Researcher: The target is a Methanomethylovorans RNA-binding protein involved in rRNA processing.

Target sequence, its residues written without a prefix: MRDMKRLGTVLHAFGNGTLIIQGDDKAPKGEKPHVNSSVMDKTVKRIGKVTNYFGPVANPYYTVKLDRKVNTLEARHYLNERLYVQ

Starting antibody Fv, numbered sequentially along its heavy (H:) and light (L:) chains: VH: QVQLQQSGPRLVRPSQTLSLTCAISGDSSSSSVKVDSWIRQSPSRGLEWLGRTVIIDEITNDYAVSVKSRITVNPDTSRNQFTLQLNSVTPEDTALYYCARTLKITEGGIGGFDYWGQGTLVTVSS VL: QSALTQPASVSGSPGQSITISCTGTSSDIGRYDYISWYQQHPDKAPKVLLYEVSKRPSGVSSRFSGSKSGNTASLTISGLQAEDQADYHCSSYANDTRFVFGGGTKLTVL

Predicted structure:
Amino acid sequence: MRDMKRLGTVLHAFGNGTLIIQGDDKAPKGEKPHVNSSVMDKTVKRIGKVTNYFGPVANPYYTVKLDRKVNTLEARHYLNERLYVQ
Amino acid sequence: QVQLQQSGPRLVRPSQTLSLTCAISGDSSSSSVKVDSWIRQSPSRGLEWLGRTVIIDEITNDYAVSVKSRITVNPDTSRNQFTLQLNSVTPEDTALYYCARTLKITEGGIGGFDYWGQGTLVTVSS
Amino acid sequence: QSALTQPASVSGSPGQSITISCTGTSSDIGRYDYISWYQQHPDKAPKVLLYEVSKRPSGVSSRFSGSKSGNTASLTISGLQAEDQADYHCSSYANDTRFVFGGGTKLTVL
């Protein structure tokens, strides 16, 4: 069994299947999630992977590439939702 | 080794609230993630998932549309328990109620219902 | 009115293989691989046989295997034994209803 850690909250959802995530204070202290880390929603559904991070050191932004199985309607439902990484 | 033990009343009057408790023991997992569900079974509808509580860093509850307006699932982590409350019951809520824990959270996400309680037959009748 | 359709019953003789189907819509079963199978003997709680289409938990016999093609998942039981006589249920994670079950299949071992 794998554990899950807070990644942040979705700020933007783009039509090309990319989400922008704002990291927050509830994310675990220490090393940032690695590129290609699996991203899970709050219902424990795998939705994609981390592709990059940027911005402030304490609370970086992340980019997430959604899996092809996640349709456009689902992508937009993630706006303002919290996401997790394994 | 993981055991789920159910308790609660077996007879409930129409319009009242059905309340059941599930106590979990023997879970030696180091994971902080807890995924616990209520499922019921009747001859006419078979198995029916009612809802769950998901604890990661915060609690998320998910409920089946058919019962969403009447159901609450509450975790009690201090007692390693979780409860079902189903309001405004009718005879259609007569069923064998199970609690279940999901242990397998894979890279693909949600696993199955890995451990089940013994079942509680709840009759809704005057 | 189960979201997933299973045959009501199947039968087989000891040593044979049987397959139980589980069919739904793309949104109920086809899009994701969150398919589980459960065995239920009379008067007992269900027991997980497979999760994530084809993965077996520890302690489940390799005689149980699973697959999915399009909107149909399948449970195959090889080397059929008398103790396999039970009800079998499929389940899937469906986006708008979370989890759905099939209507169940009664397997009779002849």
């Amino acid at each position: 069994m794998r554990d899950m850690k807070r990644l942040g909250t979705v700020l933007h959802a783009f039509g090309n299947g990319t989400l922008i995530i704002q990291g927050d204070d509830k994310a675990p202290k220490g090393e940032k999630p690695h590129v290609n880390s699996s991203v899970m929603d709050k219902t424990v559904k795998r939705i994609g992977k981390v592709t990059n991070y940027f911005g402030p050191v304490a609370n970086p932004y992340y980019t997430v590439k959604l899996d092809r199985k996640v349709n456009t309607l689902e992508a937009r439902h993630y706006l303002n939702e919290r996401l997790y990484v394994q | 080794q993981v055991q789920l033990q159910q308790s609660g009343p077996r007879l409930v009057r129409p319009s009242q609230t059905l309340s059941l408790t599930c106590a979990i023991s023997g879970d030696s997992s180091s994971s902080s993630v807890k995924v616990d569900s209520w499922i019921r079974q009747s001859p006419s509808r078979g198995l029916e998932w009612l809802g769950r509580t998901v604890i990661i860093d915060e609690i998320t509850n998910d409920y089946a549309v058919s019962v969403k307006s009447r159901i609450t699932v509450n975790p009690d982590t201090s007692r390693n328990q979780f409860t079902l409350q189903l309001n405004s019951v009718t005879p259609e809520d007569t069923a064998l109620y199970y609690c279940a824990r999901t242990l397998k959270i894979t890279e693909g996400g949600i696993g199955g219902f890995d451990y089940w309680g013994q079942g509680t037959l709840v009759t809704v009748s005057s | 009115q189960s979201a997933l359709t299973q045959p009501a019953s199947v039968s087989g003789s000891p040593g044979q293989s049987i397959t139980i189907s589980c069919t739904g819509t793309s949104s109920d079963i086809g899009r994701y691989d969150y398919i589980s199978w459960y065995q239920q003997h009379p008067d007992k709680a269900p027991k997980v046989l497979l999760y994530e289409v084809s993965k077996r938990p520890s302690g489940v016999s390799s005689r149980f295997s699973g697959s999915k093609s399009g909107n149909t998942a399948s449970l195959t039981i090889s080397g059929l034994q008398a103790e396999d006589q039970a009800d079998y249920h499929c389940s899937s994670y469906a986006n708008d209803t979370r989890f759905v079950f099939g209507g169940g299949t009664k397997l009779t071992v002849l």

Modeller: All structures and binding effects here are computed and would need experiments to confirm them.

Researcher: Evaluate H:V33I/H:I56L: better binder, worse binder, or equivalent? Both original residues rest against M4, and H:I56 also meets K42 and Y84.

Modeller: A worse binder, by prediction. No reliable pose emerges, so contacts cannot explain why.

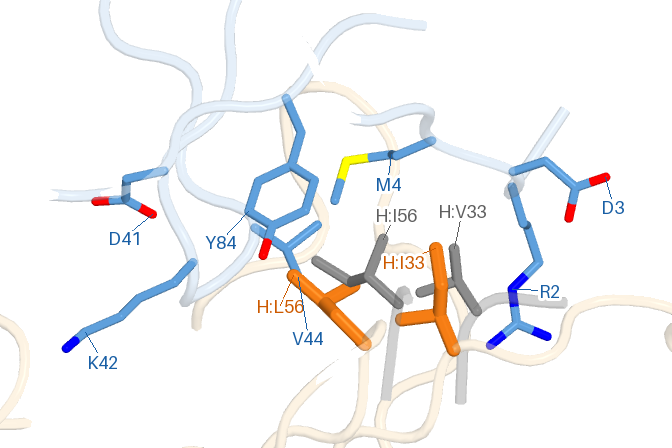
H:I56L and H:V33I, with old side chains gray, new ones orange, and target residues including M4, K42 and Y84 blue. Throughout, dashed lines are the polar contacts of just the one model drawn; the discussion ignores those that don't recur across predictions.

Researcher: Is H:I56L/H:L103Q/H:E107D an upgrade? H:I56 covers M4, K42 and Y84, H:L103 touches M1, and H:E107 salt-bridges R2 and hydrogen-bonds to S38.

Modeller: No, a predicted downgrade. The pose is too uncertain to blame any one change.

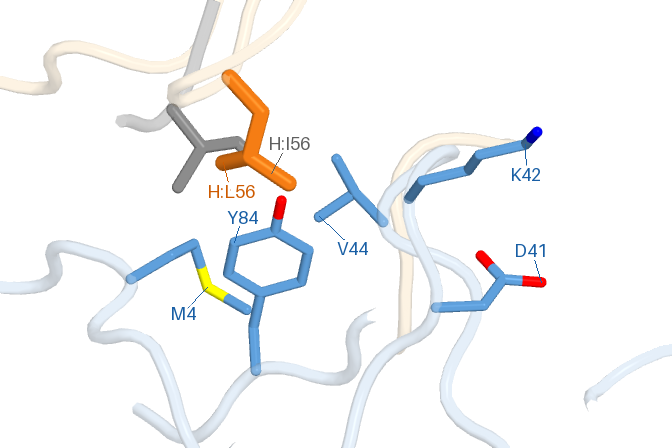
H:I56L with target M4, K42 and Y84.

Researcher: H:S31 touches M1 and hydrogen-bonds to D3, while H:I110 holds V44 through packing and a backbone hydrogen bond. Does H:S31D/H:I110V help or hurt?

Modeller: Neither, in the predictions, so the starting design remains the parent. Both replacements only graze the target, and the contacts don't explain why that is tolerated.

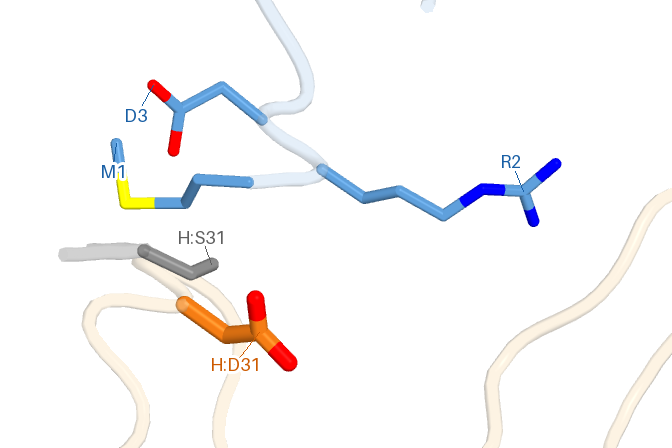
H:S31D with target M1, R2 and D3.

Researcher: What's H:I56F/L:R31Q likely to do to binding? H:I56 sits among M4, K42 and Y84, and L:R31 salt-bridges E74.

Modeller: Likely diminish it greatly. There is no dependable pose, but the ring may crowd that patch, and glutamine lacks the charge that complements E74.

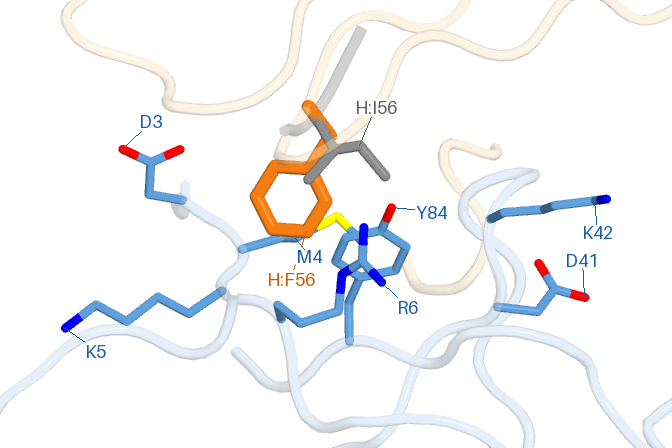
H:I56F laid onto the parent's pose, with target M4, K42 and Y84.

Researcher: Is L:N95T/L:T97N better, worse, or equivalent? L:N95 only brushes E74, and L:T97 has no lasting target contact.

Modeller: A better predicted binder, and it becomes the parent. L:T95 makes no stable contact, and L:N97 skims T43 and K45. Elsewhere, H:S31 gains a hydrogen bond to M1's backbone and H:V33 packs against M1, so the benefit may be indirect.

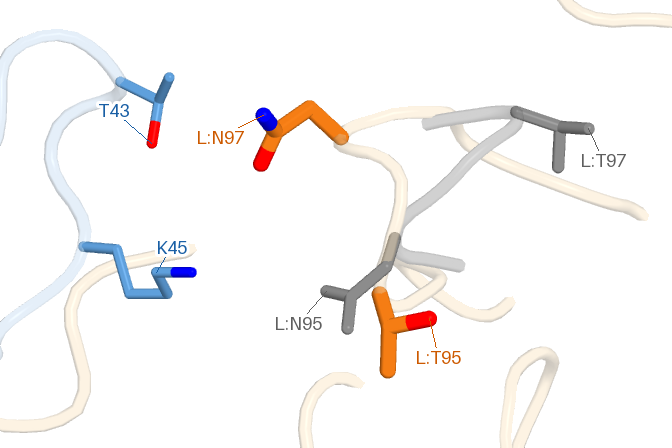
L:T97N and L:N95T with target T43 and K45, the old binder laid onto the new pose.

Researcher: H:D57 salt-bridges R6 and both packs and hydrogen-bonds with Y84. H:G109 lightly touches M40, V44 and R46. Is H:D57E/H:G109Y an upgrade?

Modeller: No, a large predicted downgrade, with no trustworthy pose. The longer acid may misalign with its partners, or tyrosine may not fit where glycine does.

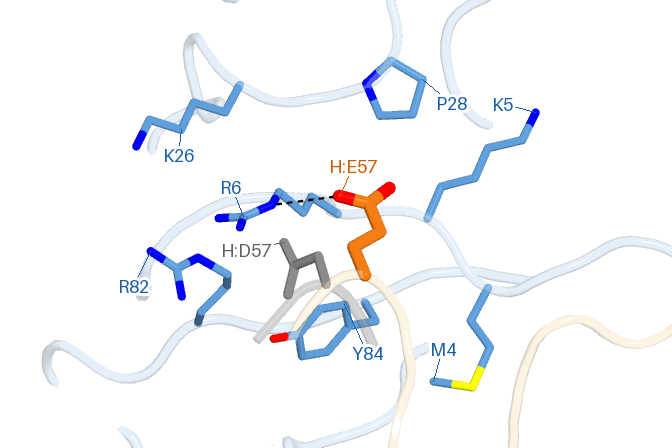
H:D57E with target R6, R82 and Y84.

Researcher: Does H:S30R/H:E58D/L:N97Y help or hurt? H:E58 salt-bridges R6, K26 and R82. H:S30 grazes D3, and L:N97 grazes T43 and K45.

Modeller: It hurts predicted binding. H:D58 keeps R6 and R82 but loses K26, plausibly because aspartate is shorter. H:R30 and L:Y97 make only glancing contacts, while the recent M1 gains and H:T60's hydrogen bond to R82 disappear.

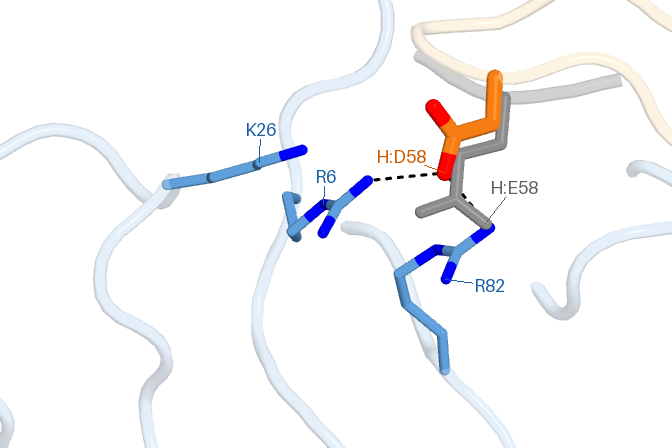
H:E58D with target R6, K26 and R82.

Researcher: H:E107 pairs with R2, and L:N97 lies at the edge of T43 and K45. What's H:E107S/L:N97E likely to do to binding?

Modeller: Likely nothing, so the parent stays. H:S107 gives up the salt bridge and merely brushes S38, M40, R46 and Q86, while L:E97 approaches the similarly charged D41. This suggests the R2 bridge is dispensable here.

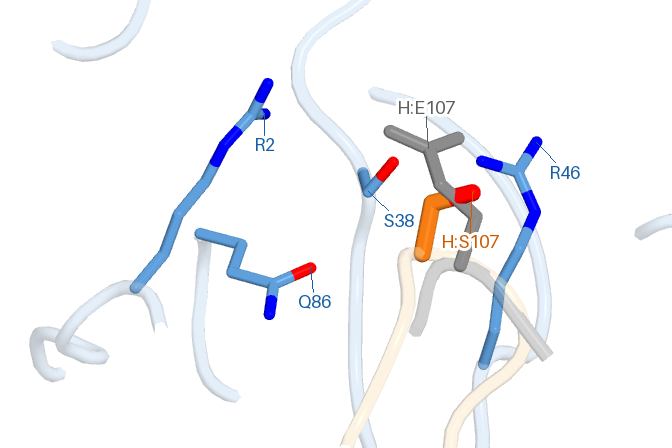
H:E107S with target R2, S38, R46 and Q86.

Researcher: Evaluate H:S32N/H:E107D. H:S32 hydrogen-bonds to D3 through backbone and side chain, and H:E107 salt-bridges R2.

Modeller: A better binder as modelled, and the new parent. H:N32 keeps the backbone bond, packs against D3 and adds a hydrogen bond to M4's backbone. H:D107 retains R2, though H:I56 leaves K42. Asparagine's longer reach may be the advantage, but the changes come together.

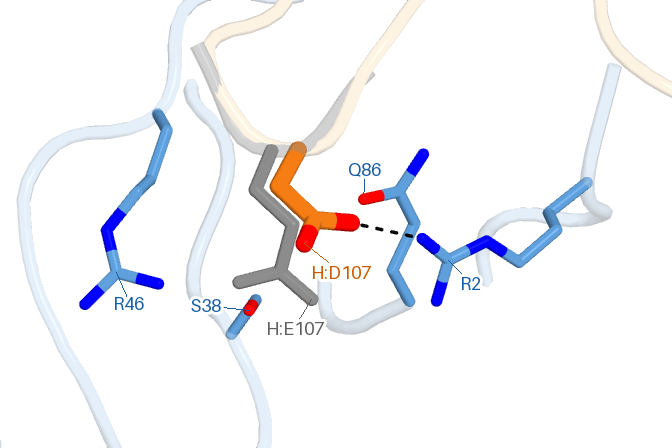
H:E107D with target R2, S38, R46 and Q86.

Researcher: Is H:N32S/H:I56L/H:I110L an upgrade? H:N32 bonds to D3 and M4, and H:I56 rests on M4 and Y84. H:I110 pairs backbones with V44 and leans on K45.

Modeller: No, a steep predicted downgrade. H:S32 loses M4, H:L56 adds K42, and H:L110 packs against V44 without the backbone bond. Packing on M1 also thins. The lost bonds to the target's backbone may outweigh the added packing.

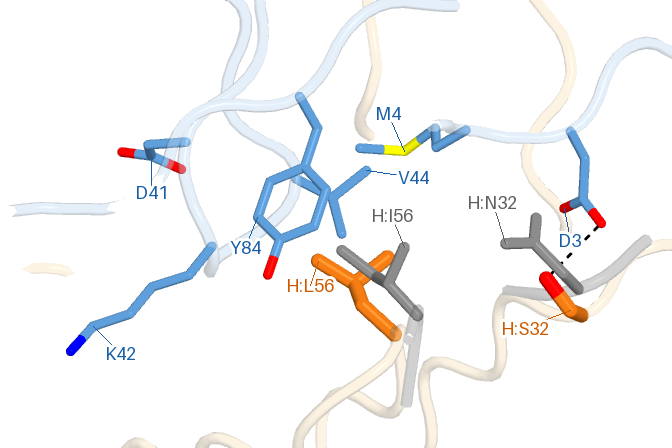
H:I56L and H:N32S with target D3, M4, K42 and Y84.

Researcher: Does H:S29V/H:G112P/L:A94S help or hurt? None of the old residues consistently touches the target.

Modeller: It helps predicted binding, and this variant becomes the parent. The replacements make no steady contact either, but H:R52 gains packing against T43 and L:D33 a salt bridge with K69. Perhaps the loops are better positioned, for example through proline restricting the backbone.

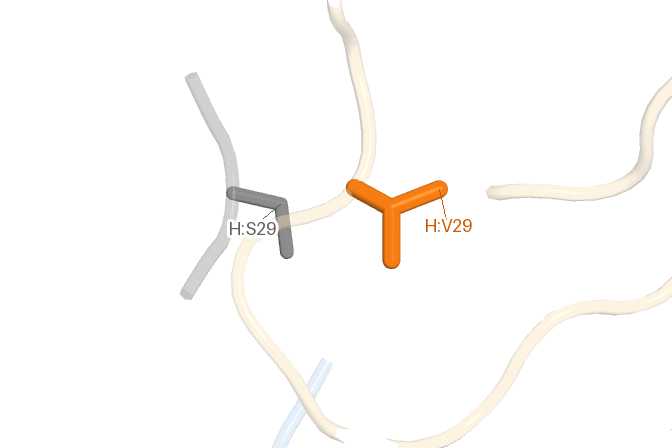
H:S29V, with no target residue near enough to draw.

Researcher: H:S30 grazes M1 and D3, and H:T60 lies against K42. What's H:S30K/H:T60E likely to do to binding?

Modeller: Likely diminish it sharply. H:E60 keeps K42 and adds a salt bridge with R82, while H:K30 loses touch. However, H:R52 and H:I110 lose their hydrogen bonds to the backbone of T43 and V44, which may cost more than the new bridge returns.

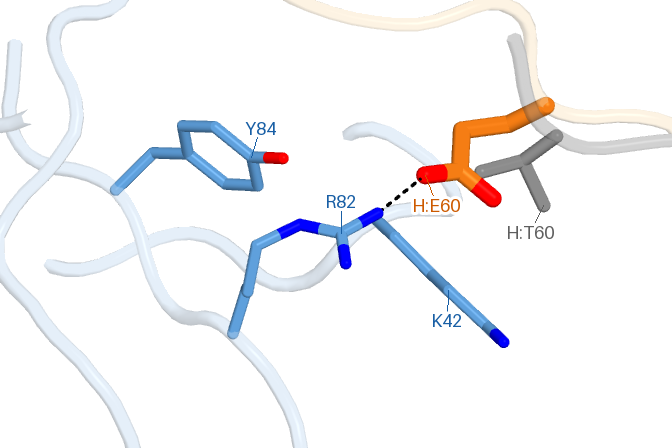
H:T60E with target K42, R82 and Y84.

Researcher: Evaluate H:V35F/H:R52T/H:I105F. H:V35 brushes V44, H:R52 packs against T43 and bonds to its backbone, and H:I105 spans M1 and V44.

Modeller: A far worse binder, by prediction. H:F105 keeps that packing and gains a backbone hydrogen bond to Q86, but H:F35 only skims T43 and V44, and H:T52 disengages. Threonine is probably too short to replace arginine. H:G108 also loses its backbone bond with R46.

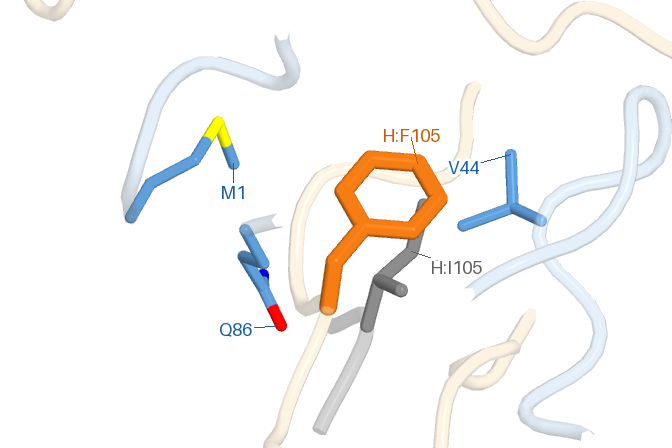
H:I105F with target M1, V44 and Q86.

Researcher: H:N32 bonds to D3 and M4, and L:N97 now hydrogen-bonds to K45. Is H:N32S/L:N97E an upgrade?

Modeller: No, a major computed downgrade. H:S32 bonds only to D3, and L:E97 trades the K45 bond for a place near negative D41. That glutamate appears in an earlier neutral variant, which points toward H:N32S, although this parent also has the K45 bond to lose.

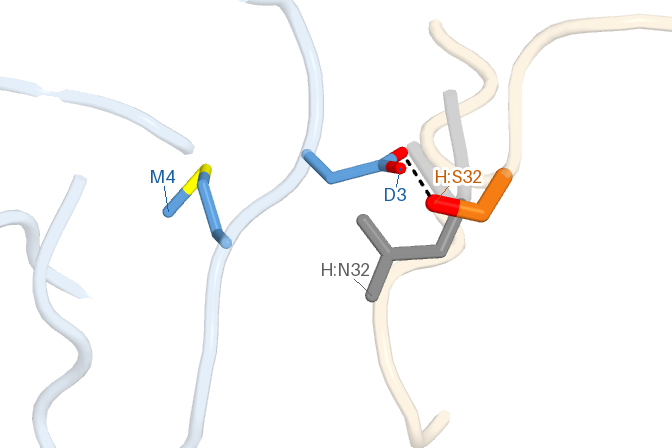
H:N32S with target D3 and M4.

Researcher: Does H:S31T/H:I56L help or hurt? H:S31 sits against M1, and H:I56 against M4 and Y84.

Modeller: It is predicted to hurt. Both keep their packing, H:T31 adds a hydrogen bond to D3, and H:L56 reaches K42. But H:E58 loses its bridge to R6, so leucine's different branching may shift that loop.

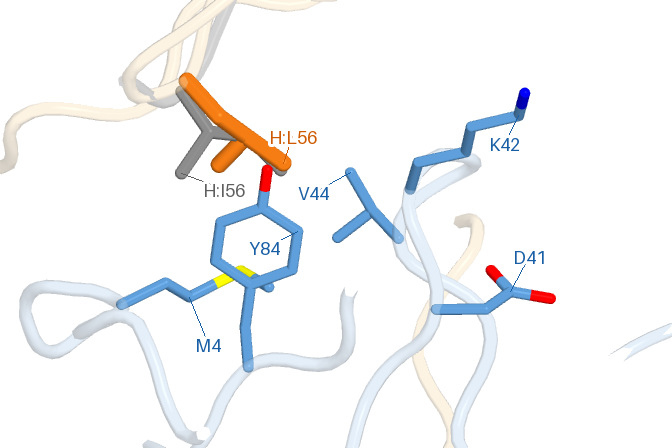
H:I56L with target M4, K42 and Y84.

Researcher: What's H:N32P/L:R31H/L:Y93P likely to do? H:N32 holds D3 and M4, L:R31 bonds to K69's backbone and salt-bridges E74, and L:Y93 brushes T43 and K45.

Modeller: Likely weaken binding greatly. H:P32 only grazes D3, plausibly because proline has no hydrogen-bond donor. L:H31 engages K69 but loses E74, and L:P93 has no lasting contact. The V44 backbone bond and some M1 packing also go.

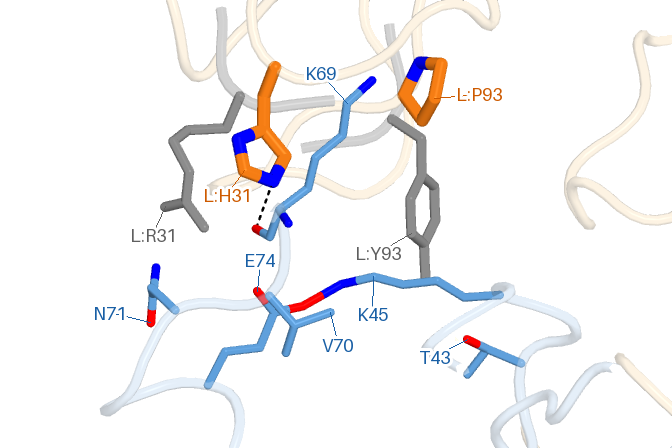
L:R31H and L:Y93P with target T43, K45, K69 and E74.

Researcher: Evaluate H:N32Y/H:D57V/H:L103W. H:N32 bonds to D3 and M4, H:D57 to R6 and Y84, and H:L103 just reaches M1.

Modeller: A much worse predicted binder. H:Y32 scarcely meets D3, H:W103 has no stable contact, and H:V57 lies against R6 and Y84 without the salt bridge or hydrogen bond. Nonpolar bulk seems a poor substitute for these polar contacts.

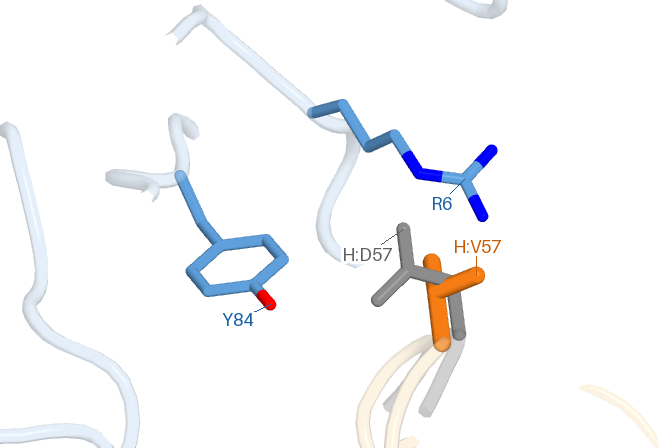
H:D57V with target R6 and Y84.

Researcher: Which design is best overall?

Modeller: The parent carrying H:S29V/H:S32N/H:E107D/H:G112P/L:A94S/L:N95T/L:T97N. It is predicted to bind far better than the start, with a confidently modelled interface.

Its sequence: VH: QVQLQQSGPRLVRPSQTLSLTCAISGDSVSSNVKVDSWIRQSPSRGLEWLGRTVIIDEITNDYAVSVKSRITVNPDTSRNQFTLQLNSVTPEDTALYYCARTLKITDGGIGPFDYWGQGTLVTVSS VL: QSALTQPASVSGSPGQSITISCTGTSSDIGRYDYISWYQQHPDKAPKVLLYEVSKRPSGVSSRFSGSKSGNTASLTISGLQAEDQADYHCSSYSTDNRFVFGGGTKLTVL

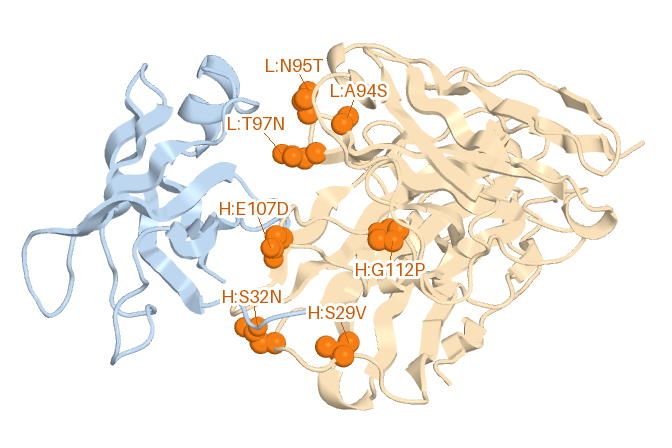
The whole final complex, with the target pale blue, the binder pale orange, and side chains that differ from the start as orange spheres.

Researcher: What does this target want from a binder?

Modeller: The predictions favor hydrogen bonds to its backbone: H:N32 to M4, H:R52 to T43, and the backbones of H:I110 and H:G108 to V44 and R46.

They also favor matched charges with the right reach. Aspartate at H:57 meets R6, and glutamate at H:58 spans R6, K26 and R82, while L:R31 and L:D33 complement E74 and K69.

Packing comes from branched hydrophobic side chains, H:V33, H:I56 and H:I105, across M1, M4, V44 and Y84. H:T60 rests on K42, and L:Y32 and L:Y34 lie against K45, to which L:N97 hydrogen-bonds. Changes outside the contact surface can help too.

No change appears alone, so individual blame is uncertain. Still, the predictions argue against leucine or phenylalanine at H:56, replacing H:N32 or H:D57, shortening H:R52 or H:E58, and gaining a side-chain contact at the expense of bonds to the target's backbone.